# Minibinder design review: Peptidase C39-like domain-containing protein

The target is a Peptidase C39-like domain-containing protein from Actinomycetes.

Target sequence: MLAWGVDFTAAELRTGVRQTDGFTCGPTVAMVASALLDPAYADGVADYGAEQHRIHAAANRIWPRKLGTTPWGVAATITAHAAELGTRYGWRLFRGRRDHLADVCAAVDTGWPVAMLVGKGVPRHWVLITAHPQETVLRCFEPGSGQVREVAIEEIQQHRIPRLGFPRAYALVLPTG

Starting binder: LSPAETRFFKREYRRSRRFLSQLAGILREDGASDAEIQRVLAGIREQFAAAARRDPEYEVLLRELEAQ

The predicted pose of the binder on its target:
Amino acid sequence: MLAWGVDFTAAELRTGVRQTDGFTCGPTVAMVASALLDPAYADGVADYGAEQHRIHAAANRIWPRKLGTTPWGVAATITAHAAELGTRYGWRLFRGRRDHLADVCAAVDTGWPVAMLVGKGVPRHWVLITAHPQETVLRCFEPGSGQVREVAIEEIQQHRIPRLGFPRAYALVLPTG
Amino acid sequence: LSPAETRFFKREYRRSRRFLSQLAGILREDGASDAEIQRVLAGIREQFAAAARRDPEYEVLLRELEAQ
């Protein structure tokens, strides 16, 4: 199994890997996660902008574009590539202040990126957790800017995540088998 | 709509219903008021309804599912 490493910057992504409009944040994180897990997919994507829209259309036939991609849609997209490695992605709700994200840390520590749904009042945005550089810190790819941001686990637990621009986590997409 | 498309829509509708129910529970455990919870759920439902209204075939099916 070839892992690209879970600790990278936006400079390690292809130029212009960011969401192409306000509705493709989910497709973008699913595409990046799939490319990290599946080198043949990564090599075959000629136009990442078009690929984002293809994923968006497939995942959101009936789900409102303004809400982005559903957690189960993101999980299904990544599972198509993770299954080659013998793993399925699923989703769970963020459990609030009591959630220490131990399963998230374990997944990332073993090379499995984790998508996280964030928002204010309602779910609005997806980010991709790609590294766990310190016990209490997660590294998140933010598709709106195309930048990688470090976020404290305590900030997520306290519903205050200034570097992501959205205070609350709602759901996580991670390996479940 | 084809039978496969109808089955897909119904499955996604049920998943969205379960998601909203579980989200309401988590928000309540985190101290959200009933009014705040209803505002969040209503906002998400309205976005779903607005999207369905843009497609007559899906709007009809959505109305049937909500009438059950």

All structures here are computed models of the binder with its target, and all outcomes are predictions, not measurements.

## The target's Trp63 loop and the stretch from Leu93 to Arg97

The first step makes F48V in the starting design, which serves as the reference, and the predicted effect is negative. Phe48, on binder helix 2, rests against target Trp63. The valine variant has no reliable modelled pose, so its contacts are unknown, but a small branched side chain probably cannot cover the tryptophan as an aromatic ring does.

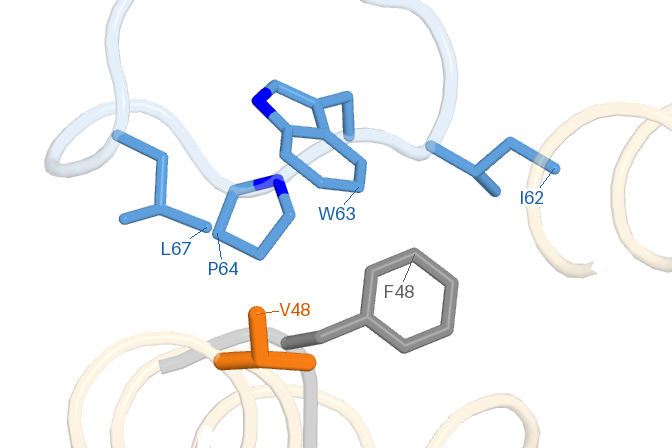
F48V, with the old side chain in gray, the new one in orange, and target Ile62, Trp63, Pro64 and Leu67 in blue. The close-ups each come from a single predicted structure, whose polar contacts are dashed; a bond that most other predictions lack is treated as absent in the text.

For I26D+D30H+I44W, the predicted effect is negative. On binder helix 1, Ile26 lies against target Leu93 and Arg95, while Asp30 forms salt bridges with target Arg97 and Arg168 and a hydrogen bond to His159. Binder Ile44, on helix 2, meets target Pro123. The variant cannot be placed with confidence. Lost hydrophobic contact, lost charge pairing and added bulk are all plausible causes.

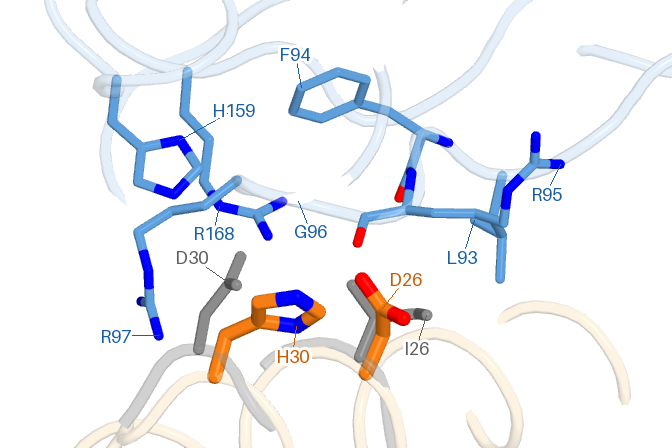
D30H and I26D, laid onto the earlier design's pose, near target Leu93 to Arg97, His159 and Arg168.

E29D has a negative predicted effect. Glu29, on binder helix 1, makes no lasting contact with the target, yet shortening it leaves the pose uncertain. The contacts do not explain this, though aspartate's lower helix propensity might.

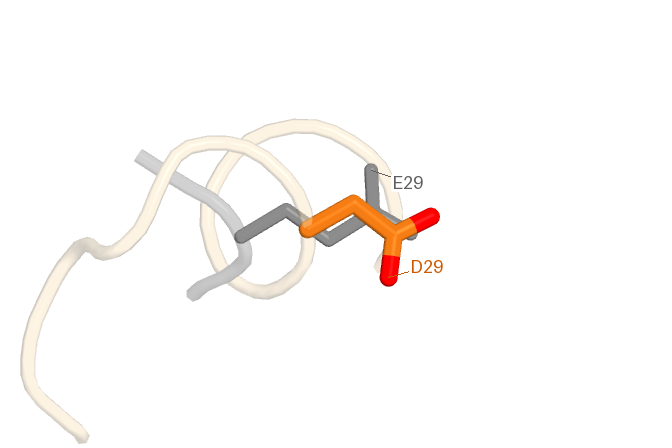
E29D, with no target residue close enough to draw.

With Q22F, the predicted effect is negative. Gln22 of binder helix 1 touches target Leu93. A ring might seem a natural partner for leucine, but no dependable pose emerges, perhaps because the rigid side chain does not fit.

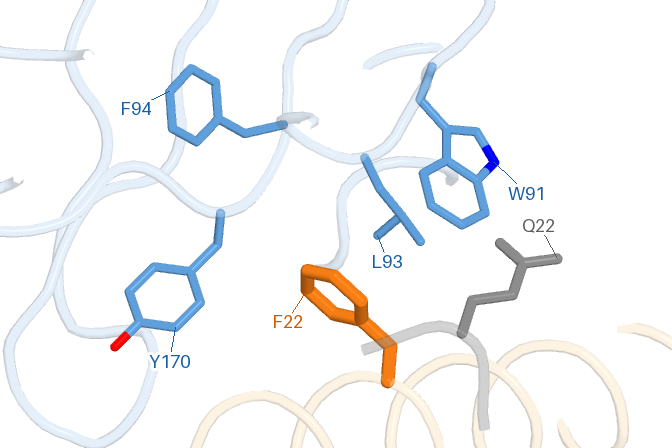
Q22F beside target Trp91, Leu93, Phe94 and Tyr170.

The predicted effect of F48I is negative. Binder Phe48 again gives up the ring that meets target Trp63, and the pose is unresolved. Together with the valine result, this suggests that hydrophobicity alone is insufficient here: both replacements are smaller, non-aromatic and branched close to the backbone.

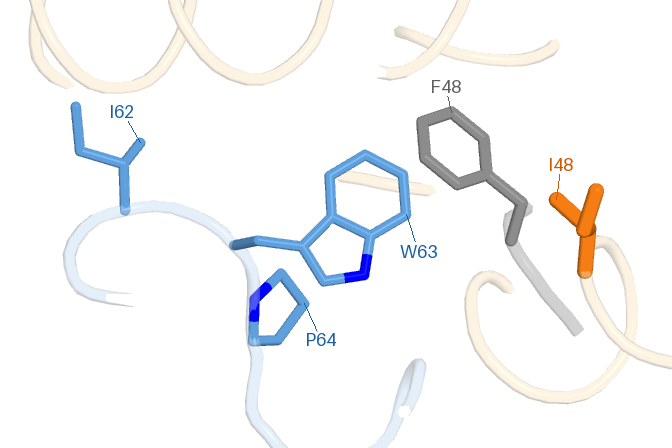
F48I beside target Ile62, Trp63 and Pro64.

## Target Arg168 and the Gly121 to Pro123 loop

A32E gives a positive predicted effect. Ala32, in the binder loop after helix 1, has no regular partner, whereas glutamate reaches target Arg168 and forms a salt bridge. The added charge pair is the likely source of the gain, and this variant becomes the reference.

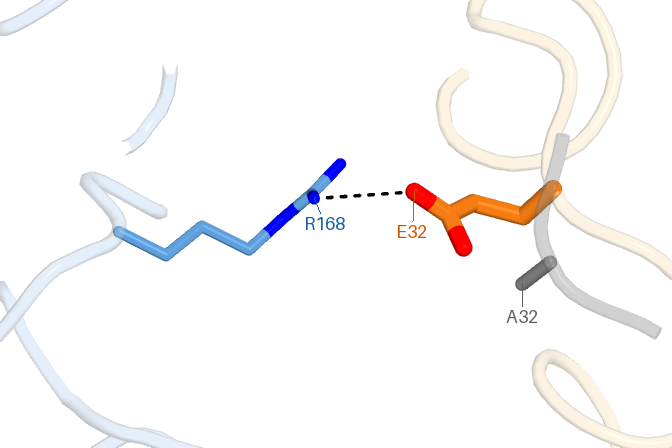
A32E beside target Arg168.

Adding V40L has a negative predicted effect. Val40, on binder helix 2, only grazes target Gly121 and Val122. Leucine settles against Val122, but binder Ile44 loses target Pro123, suggesting that the larger side chain makes its contact at a neighbor's expense.

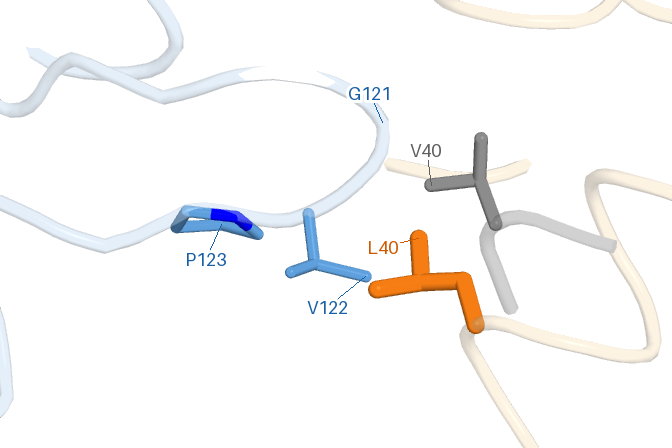
V40L beside target Gly121, Val122 and Pro123.

For D30E, the predicted effect is positive. Like the aspartate, binder Glu30 contacts target Gly96 and hydrogen-bonds to His159 and the Arg97 backbone. It gives up the packing against target Arg97 and the salt bridges to Arg97 and Arg168, and binder Phe48 loses target Trp63. These losses do not explain a gain, although the longer side chain may make its hydrogen bonds with less strain. The reference now carries D30E+A32E.

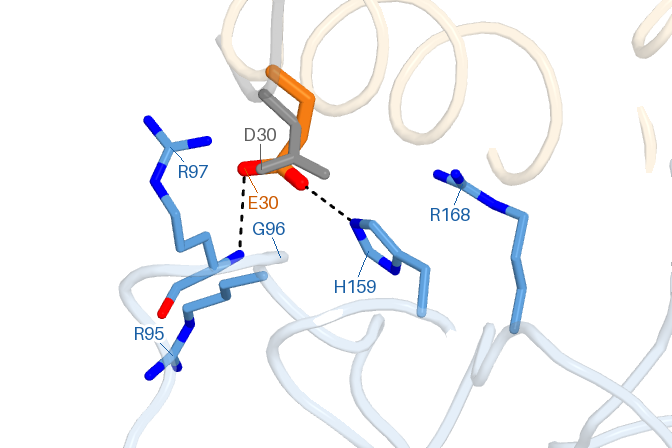
D30E among target Arg95, Gly96, Arg97, His159 and Arg168.

## Binder helices 2 and 3 and the target's Trp63 loop

Q47P produces a negative predicted effect. Gln47, on binder helix 2, lies against target Pro64 and Val122, while proline meets Trp63 and Leu67 instead. Binder Phe8 gains target Ile62, and binder Leu23 trades target Tyr170 for Leu93. Binder Val40 and Ile44 lose target Gly121 and Val122, respectively. Proline lacks a backbone amide hydrogen and may bend the helix, which would account for such scattered shifts.

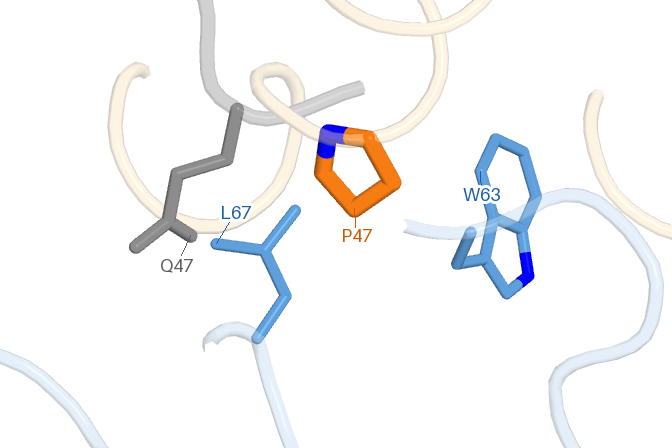
Q47P, with the old binder laid onto the new pose, beside target Trp63 and Leu67.

The predicted effect of E59A is strongly negative. Neither side chain at this position on binder helix 3 holds a contact with the target. Binder Phe9 even gains target Arg61, and binder Phe19 and Phe48 gain target Trp63. The contacts leave the result unexplained; the glutamate may matter to the binder's own fold or charge.

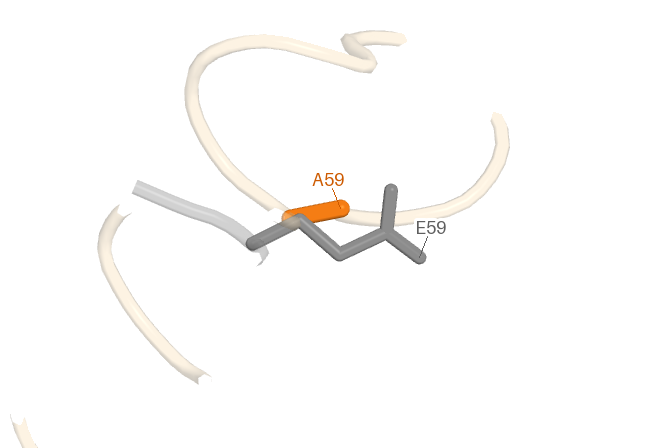
E59A, with no target residue near enough to show.

Combined as I26V+Q47P+E59A, the changes have a negative predicted effect. Binder Val26 keeps target Leu93 and Arg95, binder Pro47 again switches to target Trp63 and Leu67, and binder Ala59 stays without a partner. Binder Val40 and Ile44 again lose target Gly121 and Val122. The penalty is smaller than for E59A alone, but this step cannot show which companion change softens it.

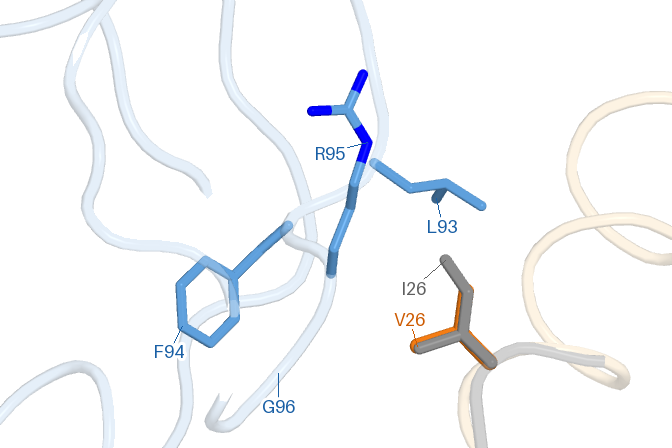
I26V beside target Leu93, Phe94, Arg95 and Gly96.

## Binder helix 1 against target Trp72, Leu93 and Tyr170

L23V has a strongly negative predicted effect. Valine on binder helix 1 still reaches target Tyr170, as leucine does. Farther along, however, binder Ile26 loses target Arg95, and binder Glu30 loses target Gly96 and the hydrogen bond to the Arg97 backbone, while gaining a salt bridge to Arg168. The shorter side chain may make the helix shift to maintain its packing.

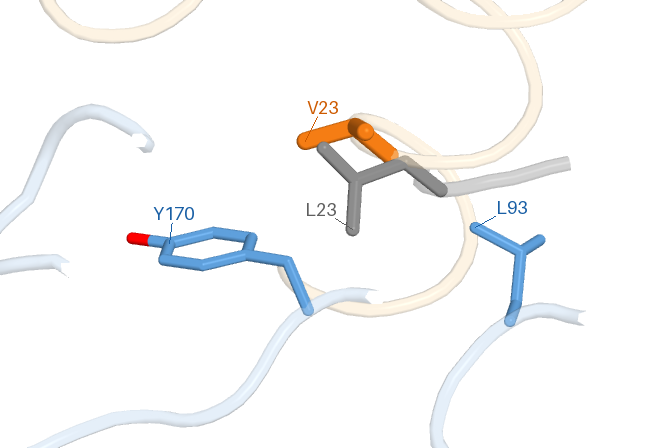
L23V beside target Leu93 and Tyr170.

For F8N+F19H+R54K, the predicted effect is negative by a wide margin. On helix 1, binder Phe8 lies against target Arg61, whereas asparagine only brushes target Ile62. Binder Phe19 spans target Trp72, Trp91 and Leu93, of which histidine keeps only Trp91. On helix 2, binder position 54 moves from a glancing contact with target Arg65 to packing against Lys66. Binder Glu12 also gains target Trp72, and binder Gln22 loses target Leu93. A smaller, more polar ring in the hydrophobic patch is a plausible cause, but no step isolates it.

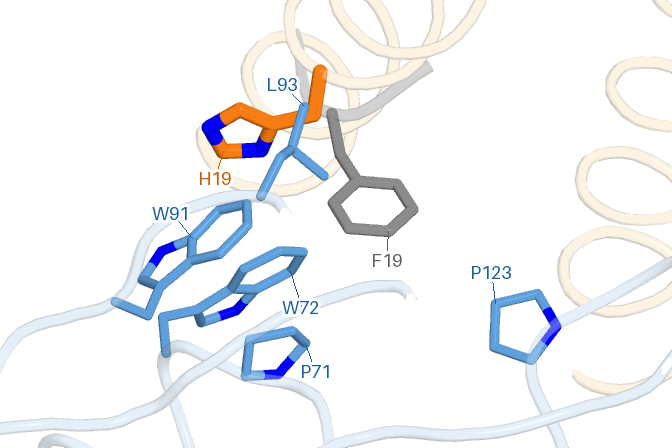
F19H among target Pro71, Trp72, Trp91, Leu93 and Pro123.

On its own, I26V has an essentially neutral predicted effect. Valine preserves the contacts with target Leu93 and Arg95, and binder Phe48 regains target Trp63. Isoleucine's extra carbon appears dispensable, and the reference stays as it is.

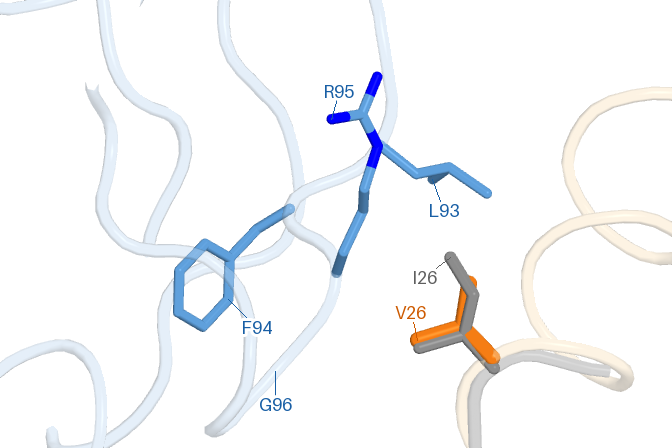
I26V with target Leu93, Phe94, Arg95 and Gly96.

## The contact faces of binder helices 1 and 2

V40L, now made with D30E present, has a strongly negative predicted effect. Binder Val40 rests on target Gly121, while leucine moves to Val122. Binder Gln22 loses target Leu93, although binder Phe8, Leu23 and Phe48 gain target Ile62, Leu93 and Trp63, respectively. Leucine is unfavorable in both backgrounds, which suggests limited room beside this target loop.

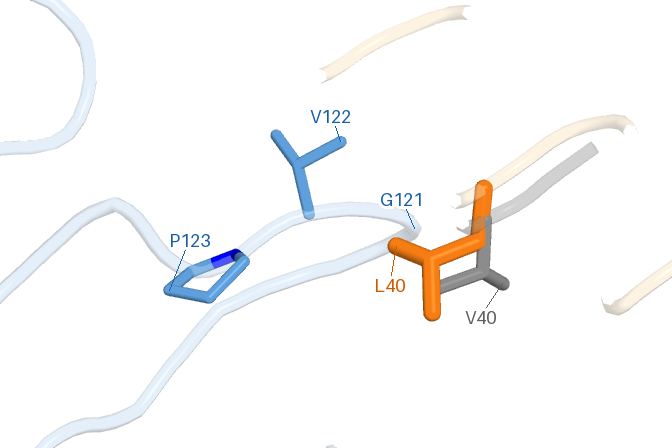
V40L with target Gly121, Val122 and Pro123.

With L20R+I26V+Q47P, the predicted effect is positive. Position 20 on binder helix 1 has no persistent target contact as either leucine or arginine. Binder Val26 retains target Leu93 and Arg95, and binder position 47 exchanges target Pro64 and Val122 for Trp63 and Leu67. Binder Phe8 gains target Ile62, binder Leu23 gains target Leu93, and binder Ile44 loses target Val122.

Unlike with Q47P alone, the contacts with target Tyr170 and Gly121 survive, so the combination may accommodate proline better. L20R is never tested alone, and the gain belongs to the set. All three changes enter the reference.

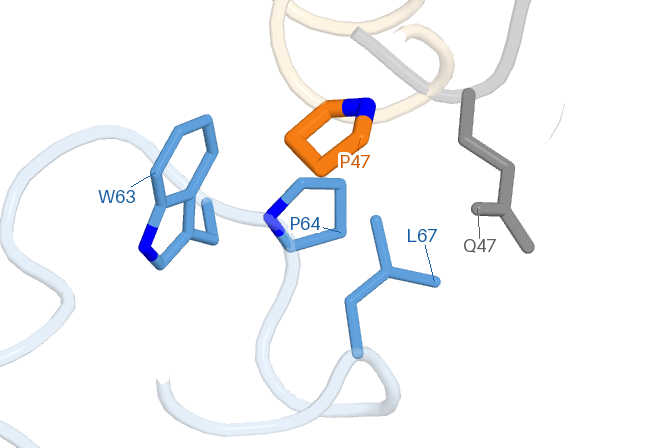
Q47P, with the old binder laid onto the new pose, beside target Trp63, Pro64 and Leu67.

The predicted effect of V26A is negative. Binder Val26 contacts target Leu93 and Arg95, whereas alanine scarcely reaches Leu93. A new contact between binder Phe8 and target Trp63 does not compensate. Alanine seems too short for a site that valine and isoleucine both fill.

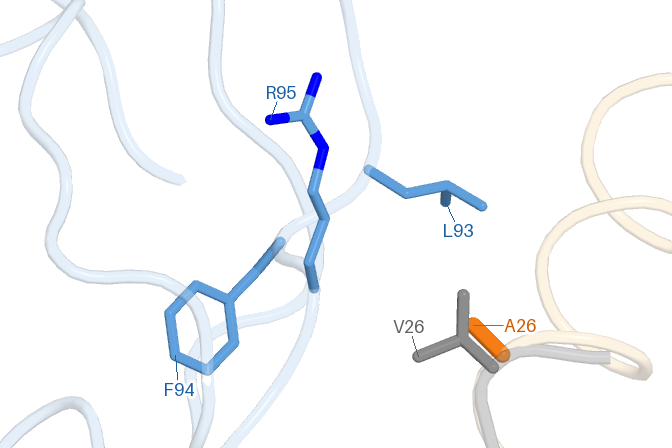
V26A beside target Leu93, Phe94 and Arg95.

## The whole interface

The best design carries L20R+I26V+D30E+A32E+Q47P. Relative to the start, the predicted effect is strongly positive, and the interface is modelled with confidence.

Final binder: LSPAETRFFKREYRRSRRFRSQLAGVLREEGESDAEIQRVLAGIREPFAAAARRDPEYEVLLRELEAQ

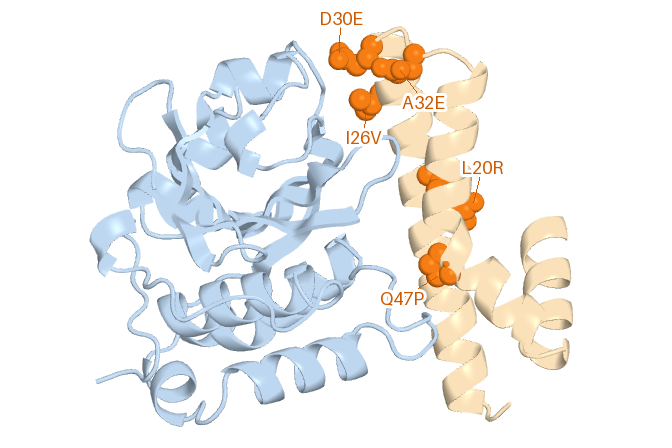
The final complex, with the target in pale blue, the binder in pale orange and side chains that differ from the start as orange spheres.

The predictions favor a hydrophobic face on binder helix 1. Phe19 is central, contacting target Pro71, Trp72, Trp91, Leu93 and Ala171. Binder position 23 favors leucine against target Leu93 and Tyr170, and position 26 takes valine or isoleucine against target Leu93 and Arg95. Beyond that face, glutamate is favored at binder position 30, for hydrogen bonds to target His159 and the Arg97 backbone, and at position 32, for a salt bridge to target Arg168.

At target Ile62 and Trp63, the favored design presents aromatic rings: binder Phe8 and Phe9 meet the isoleucine, and Phe48 meets both. Binder Ile44 supplies a hydrophobic partner for target Pro123. Binder Pro47 contacts target Trp63 and Leu67, but is favored only in company with L20R+I26V.

On the binder, the predictions argue against valine at 23, alanine at 26, valine or isoleucine at 48, and the added bulk of Phe22 or Leu40. They also favor keeping Glu29 and Glu59, even though neither has a steady partner on the target.